# Mutating a nanobody against a DUF429 domain-containing protein

The starting design is a 118-residue nanobody that uses CDR2, CDR3 and its framework face to sit against a DUF429 domain-containing protein from the Bacteroidota/Chlorobiota group.

Target sequence: MEKIVIGLDLAGNPKNPTGFCVLHDFIGKVKILKTDEEILERIFETNPEVVAIDSPLSLEDRICDRLLKKYGVMPVKLKSIYNLGTRAIHLVEKILTKIDTKIIEVFPTGTAKILGVYSKNYKEKQNLIKDKLSIRFKEDLTKDELDSVLCALTGLLYMSNLTQDLGDEKGKITIPLEKNTETTIIKIQSMNIFVEKWV

Starting nanobody: QVQLVESGGGLVQPGGSLRLSCVDSRSELSIYDGNWYRQAPGKERELVAALTIYGNTAYADSVKGRFTISRDNAKNTVYLQMRDLKPEDTAVYYCNLEAYLGREPGPWGQGTQVTVSS

Predicted structure:
């Protein structure tokens, strides 16, 4: 059966670039989008099983934010994070009105740190992802595009039972399993993921 | 109903070879990813080899170049060819089949013991 996962590195302001990744049977295509309309159009066209979003999906005081502080999660009370979450909640409401998909909150920096591919330098991070996870890239990606790949990867791991949810009813963040990371890495390597820009 | 049946384990000297087999009469292998795990006494179960429905493979660093996972769909069998065995390869080896991108866990067998004794 054909499986489609979307990774969304959402910007809080539509004037800023949003990274968008579609993984379709381990072939990933990335694109920069800006407006809610562009994002929704692409999601509806693909009809994914999972949409993995790098944004708070609730605006409450959340245990998940405290549990993931060690990986660099910023709290919702920061204005920029609050604005990002407000946009994401609005998008999710529109998505779920039209299609039956699973929405998960993800944290690509946390995914990178857990899998041992994190770097402040995103070109170095892309090389770490290529070398350690055996993900092939046709070309160099921007930071936002690369982070959207990590979001989509987390969604793919979710579908493969290789993630855990941290938090409670007020908010949950999905991250790769912190135990047995070598198993997760081997599974990713076996998928032979290929990523290119969506032109 | 019959579960996964692993076979081919045994006692072998360092540098030796073994081929493990995994049969599941309930499954059509062409729609499942195949996996070999191992568990040494007092350790957690670890994945050593994975094979996708598309034929792609990946291995734990500790076994790369020495182990080969393969399948024969006509015989409904997944194999693990182990070469240049080392004492640290001593473990119970388990086969596991997983649905392609399914969230349902696949079945486990009882395992087959591999002992590498110097």
């Amino acid at each position: 059966m054909e499986k489609i996962v979307i990774g969304l590195d959402l910007a809080g302001n539509p004037k800023n670039p949003t990274g968008f990744c579609v993984l379709h049977d381990f072939i990933g295509k990335v694109k920069i989008l800006k407006t809610d309309e562009e994002i929704l159009e692409r999601i509806f066209e693909t009809n994914p099983e999972v949409v993995a979003i790098d944004s708070p999906l609730s605006l409450e005081d959340r245990i998940c934010d405290r549990l993931l502080k060690k990986y660099g999660v910023m709290p919702v009370k920061l204005k920029s994070i609050y604005n990002l979450g407000t946009r994401a909640i609005h998008l999710v409401e529109k998505i779920l009105t039209k299609i039956d998909t699973k929405i998960i909150e993800v944290f690509p920096t946390g995914t990178a740190k857990i899998l041992g591919v994190y770097s402040k330098n995103y070109k170095e991070k892309q090389n770490l992802i290529k070398d350690k996870l055996s993900i092939r890239f046709k070309e160099d990606l921007t930071k936002d595009e690369l982070d959207s790949v990590l979001c989509a990867l987390t969604g793919l791991l979710y579908m493969s039972n290789l993630t855990q949810d941290l938090g409670d009813e007020k908010g949950k963040i999905t991250i790769p399993l912190e135990k047995n990371t070598e198993t997760t890495i081997i599974k990713i390597q076996s998928m032979n993921i290929f990523v290119e820009k969506w032109v | 109903q019959v579960q996964l049946v692993e076979s081919g384990g045994g006692l072998v000297q360092p540098g030796g070879s073994l081929r493990l087999s995994c049969v599941d009469s309930r499954s059509e292998l062409s729609i499942y990813d195949g996996n070999w795990y191992r568990q040494a006494p007092g350790k957690e179960r670890e994945l050593v080899a994975a094979l996708t429905i598309y034929g792609n493979t990946a291995y734990a660093d500790s076994v790369k170049g020495r182990f080969t996972i393969s399948r024969d769909n006509a015989k409904n069998t997944v194999y693990l060819q182990m070469r240049d065995l080392k004492p640290e390869d001593t473990a119970v080896y388990y086969c596991n089949l997983e649905a392609y991108l399914g969230r349902e866990p696949g079945p486990w067998g009882q395992g087959t013991q591999v002992t590498v004794s110097s």

Numbering runs sequentially along each chain, without an antibody scheme. All structures and binding changes here are computed predictions, with nothing measured.

The target helix spanning E182 to M191 lies against binder L47, T52 and A58, and its K187 makes a hydrogen bond with binder N35 and a salt bridge with E98. Binder Y54, Y100 and L101 gather around the target's F26, while R103 reaches the target's Y158 to N161. Each step mutates the reference, meaning the best design so far.

## Step 1: Y54->F + Y59->G + Y100->R

Binder Y54 and Y100 both lean on target F26, and Y100 hydrogen-bonds to target D25. Y59 only grazes the target's I186 and Q189. Together, the mutations appear to impair predicted binding, and the complex has no reliable pose. Losing the ring at 100 or loosening the backbone at 59 could matter, but the effects cannot be separated.

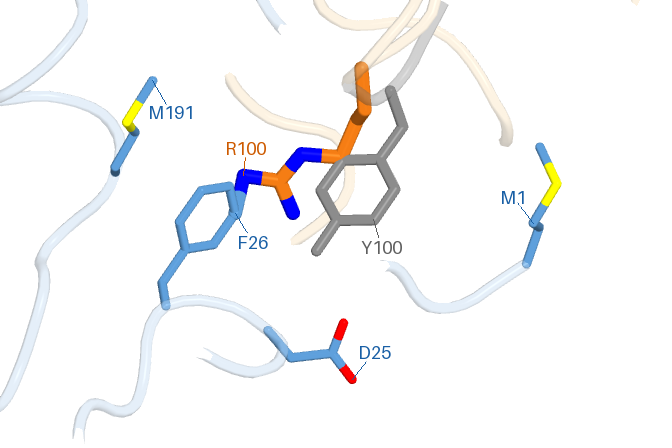
Y100->R near target M1, D25, F26 and M191, with the old side chain gray, the new one orange and target residues blue. Each close-up shows one of several predicted models, with close polar atoms joined by dashes; the text counts only contacts that most of the models share.

## Step 2: E104->K

E104, in CDR3, just brushes target N161. For this charge reversal, the predicted binding verdict is unfavorable. The binder can no longer be placed with confidence, which so faint a contact does not explain.

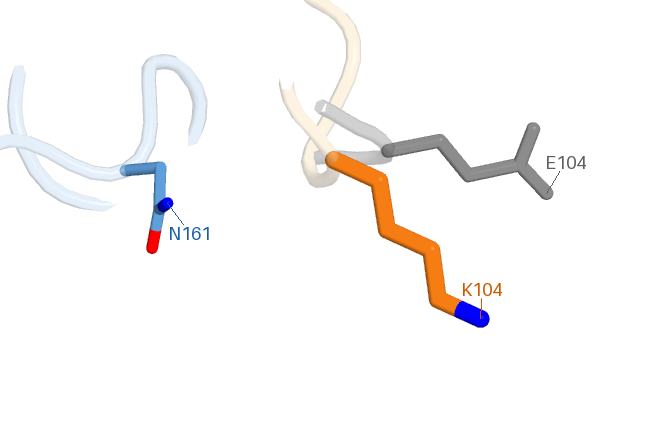
E104->K beside target N161.

## Step 3: N35->G

N35, in CDR1, hydrogen-bonds to target K187. Against the reference, the variant ranks lower for predicted binding, with no dependable pose. Glycine removes a partner for the lysine and may also weaken the binder's own strand.

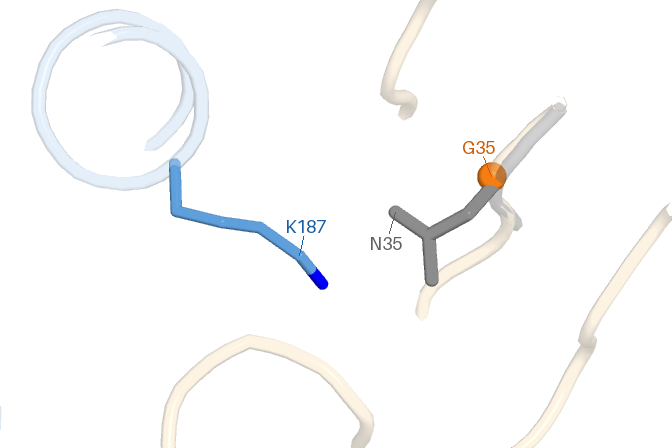
N35->G near target K187, with the variant laid onto the earlier design's pose.

## Step 4: A58->V

A58, in CDR2, nestles against the target's I186, Q189 and S190. With valine, predicted binding goes down and the pose becomes uncertain. A methyl group probably fills the space against this helix, leaving little room for a branched side chain.

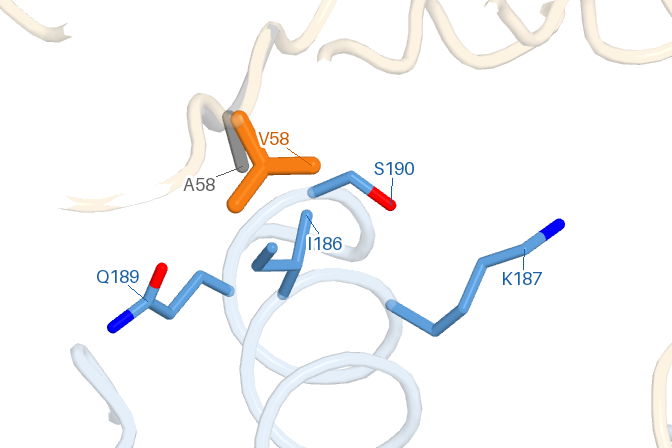
A58->V among target I186, K187, Q189 and S190, with the variant laid onto the earlier design's pose.

## Step 5: Y100->I

Binder Y100 offers its hydroxyl to target D25 and its ring to F26. Isoleucine appears to weaken modelled binding, and no convincing pose emerges. It keeps the hydrophobicity but supplies neither a flat ring nor a hydrogen bond, so one or both probably matter. The loss of this tyrosine may also have contributed in step 1.

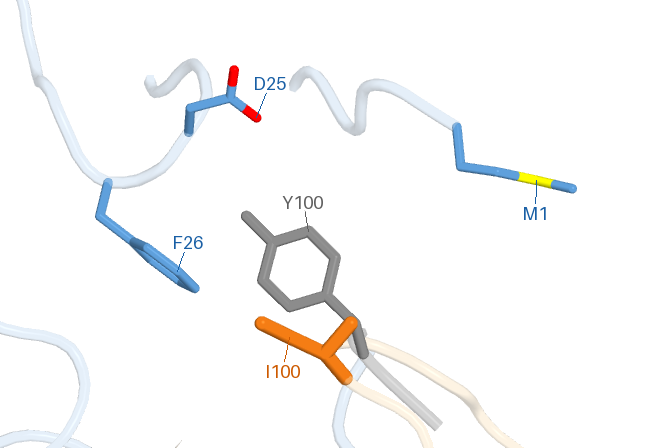
Y100->I near target M1, D25 and F26.

## Step 6: L101->N

L101, in CDR3, rests against the target's K3, F26 and L156. For asparagine, the predicted verdict is about neutral, and the reference stays.

N101 only skims target M1, K3 and M159, and binder R103 loses its contact with M159. However, the backbones of binder Y100 and G102 gain hydrogen bonds to target K3 and N161, respectively, which may offset the lost packing.

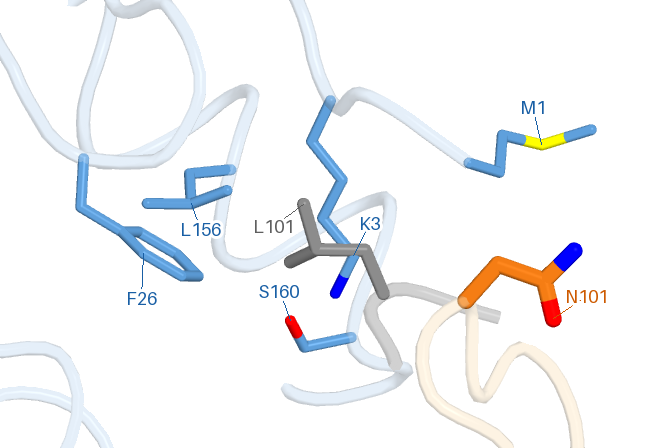
L101->N near target M1, K3, F26, L156 and S160.

## Step 7: L101->I

The same leucine, lying against target K3, F26 and L156, now becomes its isomer. This variant ranks below the reference for computed binding and lacks a trustworthy pose. Since asparagine is tolerated, shape seems to count for more than hydrophobicity. Leucine and asparagine branch at the gamma carbon, whereas isoleucine branches next to the backbone.

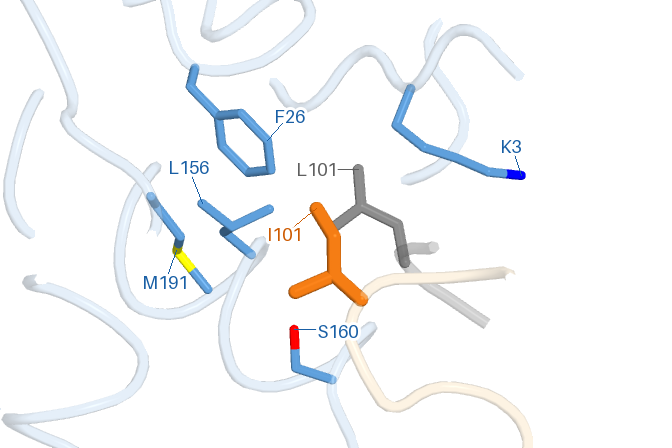
L101->I near target K3, F26, L156, S160 and M191.

## Step 8: E104->R

Binder E104 has only its glancing contact with target N161. With arginine, predicted binding drops and the pose is again unresolved. The contacts offer no explanation, but the parallel with lysine suggests that glutamate is useful here or that positive charge is unwelcome.

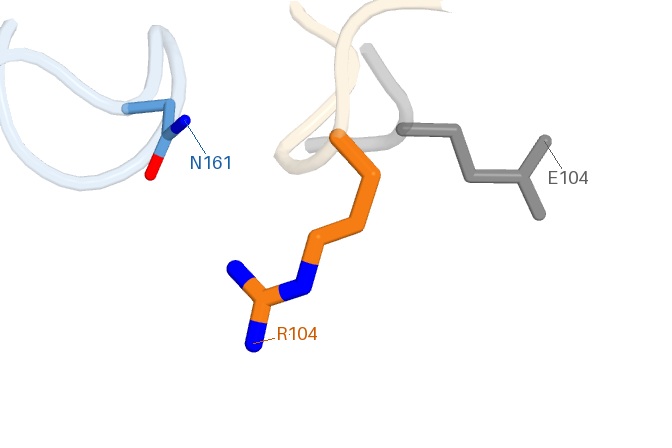
E104->R beside target N161.

## Step 9: T57->P

T57, in CDR2, lightly touches target S190. Proline appears to improve predicted binding greatly, and this variant becomes the reference.

P57 has no persistent contact with the target, so the gain is probably indirect. Proline restricts the backbone and may hold the neighboring N56 and A58 in a shape suited to the end of the target helix.

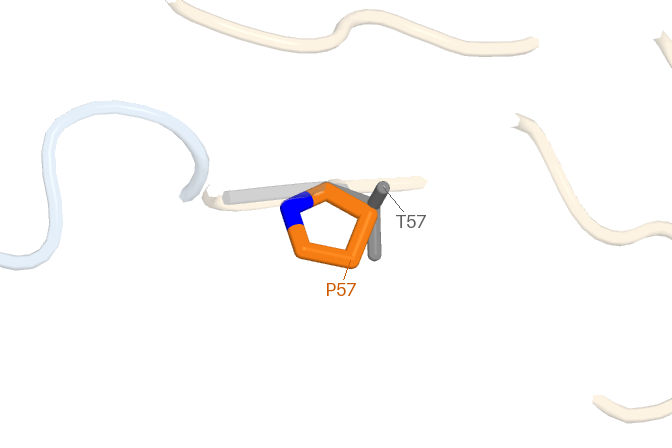
T57->P, with no target residue close enough to be drawn.

## Step 10: T52->N

T52, also in CDR2, sits against target S190. The predicted verdict on asparagine is favorable, and it is carried forward.

N52 keeps that contact and adds a hydrogen bond to the backbone of S190. Carbonyls at a helix's end often lack partners, and the longer amide side chain probably reaches one that threonine cannot.

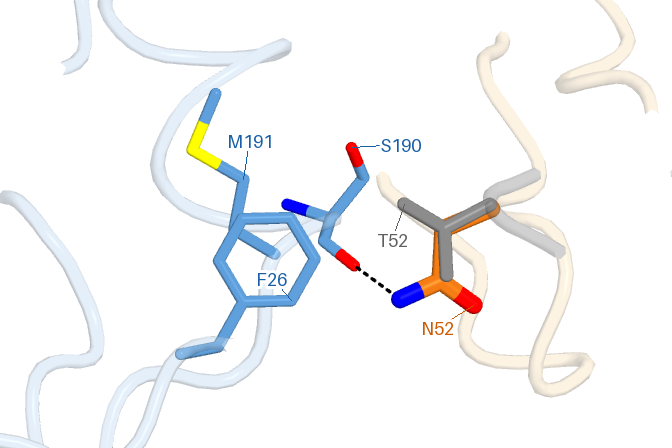
T52->N near target F26, S190 and M191.

## Step 11: R103->Y

Binder R103 lies along target Y158 and hydrogen-bonds to its backbone, while its own backbone bonds to target N161. The tyrosine variant ranks lower than the reference for predicted binding.

Y103 keeps the backbone bond and rests on N161, but loses Y158. A hydrogen bond that the reference makes between binder Y54 and target D25 also disappears. Arginine's flexible, positively charged donor probably suits the Y158 carbonyl better than a rigid ring does.

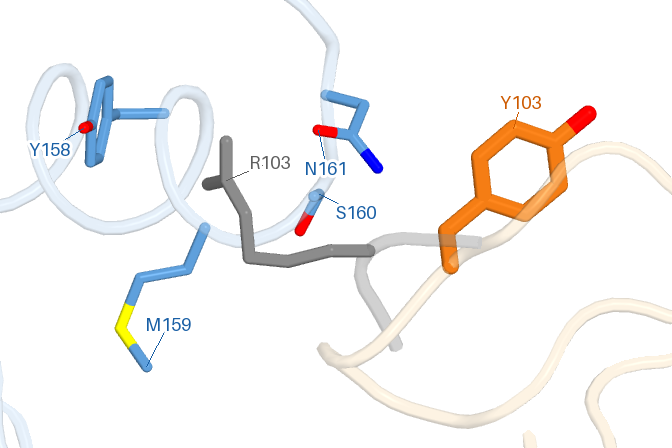
R103->Y near target Y158, M159, S160 and N161.

## Step 12: I31->R

I31, in CDR1, makes no lasting contact with the target. With arginine, predicted binding is essentially flat, so the reference stays. R31 finds no regular partner either, which fits a position outside the interface.

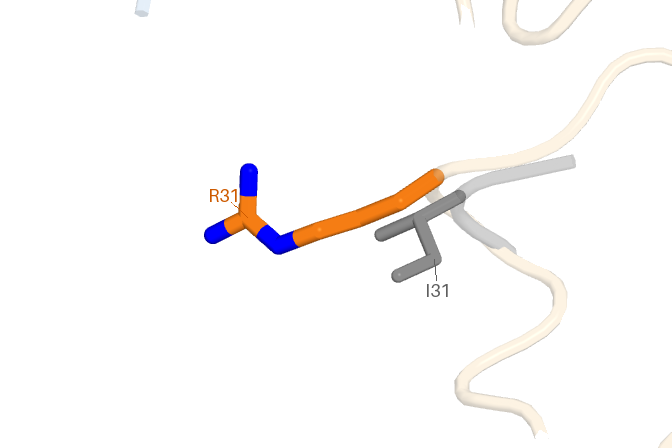
I31->R, with no target residue near enough to be drawn.

## Step 13: G102->S

G102, in CDR3, grazes the target's M159 and N161. Serine appears to strengthen computed binding and joins the reference.

S102 itself touches them just as lightly, but the neighboring R103 gains packing and a further hydrogen bond with target N161. Replacing glycine may steady the loop and position the arginine better.

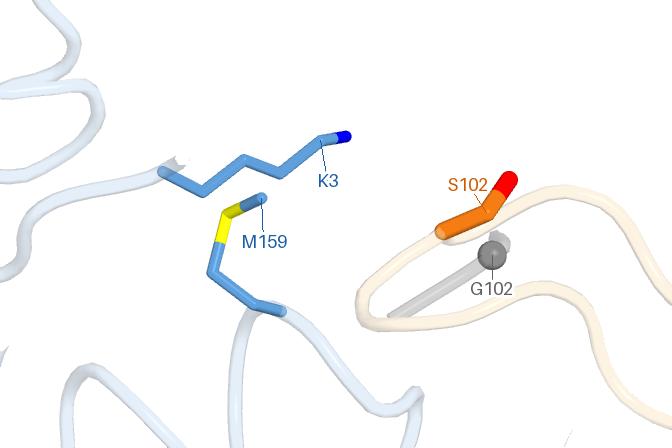
G102->S near target K3 and M159.

## Step 14: L101->V

Binder L101 still lies against target K3, F26 and L156. For valine, the predicted verdict is strongly unfavorable.

V101 gives up those contacts and meets target M1 instead, and binder Y54 loses its hydrogen bond to D25. Valine, like isoleucine, is beta-branched, which supports the idea that bulk beside the backbone disturbs this loop.

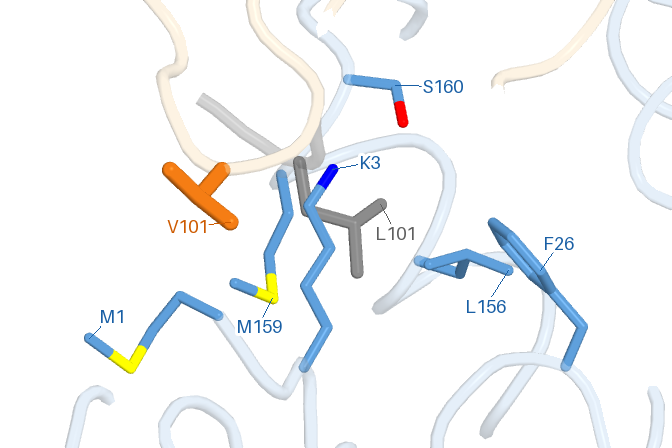
L101->V near target M1, K3, F26, L156, M159 and S160.

## Step 15: I31->K + G34->M + Y54->F

Binder I31 and G34 have no consistent target contacts, while Y54 leans on target F26 and hydrogen-bonds to D25. The combined variant ranks higher for predicted binding and becomes the reference.

K31 and M34 stay clear of the target. F54 loses the hydrogen bond but lies against both D25 and F26, and binder Y100 gains contact with target K3. Ring packing may improve, or methionine may support the binder's fold, but no single mutation can be credited. Evidently the hydroxyl at 54 is dispensable in this setting.

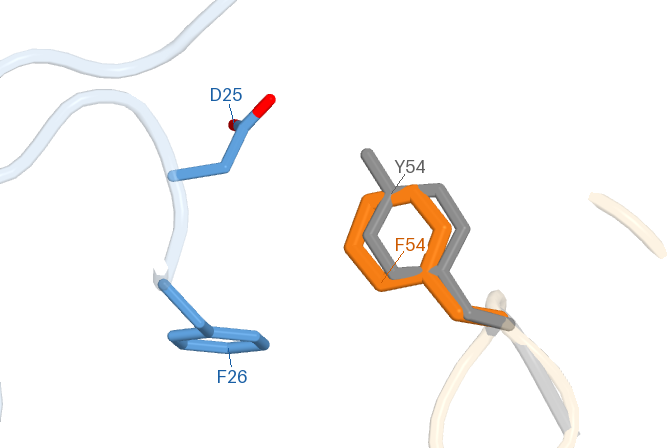
Y54->F beside target D25 and F26.

## Step 16: Y59->L

Y59, in CDR2, brushes the target's I186 and Q189. Leucine leaves predicted binding about level and is not kept. L59 touches the same residues just as faintly, so the ring seems to add little.

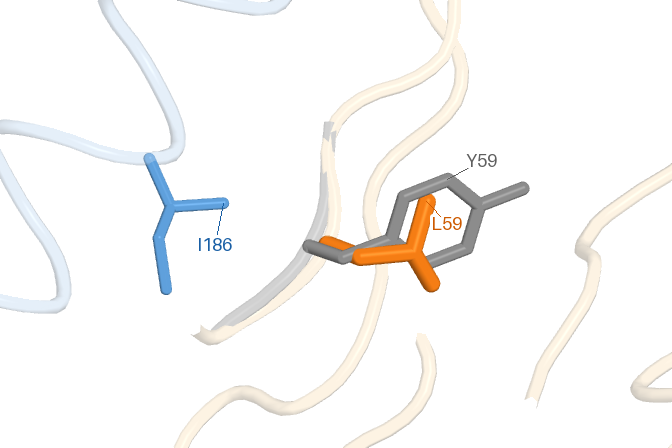
Y59->L near target I186.

## What this target wants from a binder

The best design comes from step 15 and carries I31->K + G34->M + T52->N + Y54->F + T57->P + G102->S. Its predicted binding is far better than the start's, and its interface is modelled with confidence.

Final nanobody: QVQLVESGGGLVQPGGSLRLSCVDSRSELSKYDMNWYRQAPGKERELVAALNIFGNPAYADSVKGRFTISRDNAKNTVYLQMRDLKPEDTAVYYCNLEAYLSREPGPWGQGTQVTVSS

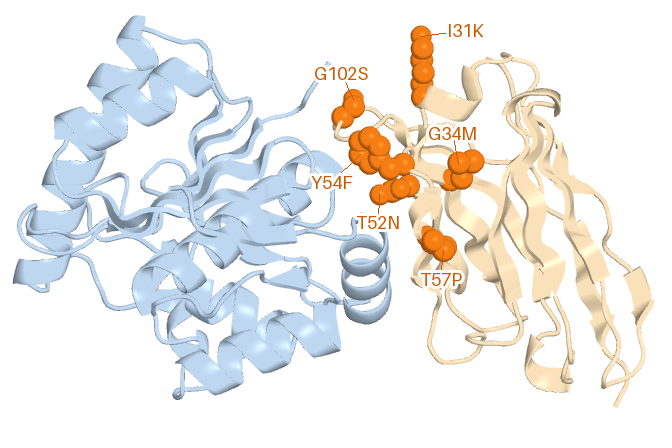
The final complex, with the target pale blue, the binder pale orange and side chains that differ from the start as orange spheres.

Along the target's I186 to S190, the predictions favor a close fit from CDR2: a small alanine at 58, proline at 57 and asparagine at 52 to bond with the S190 backbone. Binder L47 and the E98 salt bridge to target K187 persist, though neither is varied. Asparagine at 35 is preferred to glycine, although its bond to K187 is not evident in the final model.

Around the target's D25 and F26, they favor aromatic rings at binder 54 and 100, with tyrosine at 100 bonding to D25. Leucine suits 101, and asparagine does about as well. Toward the target's Y158 to N161, they favor arginine at 103 with serine at 102.

The predictions argue against beta-branched side chains at binder 58 and 101, isoleucine at 100, tyrosine at 103, and lysine or arginine at 104. Positions 31 and 59 look more forgiving. Binder E46 and D61 lie near the like-charged target E182, a possible repulsion that remains untested.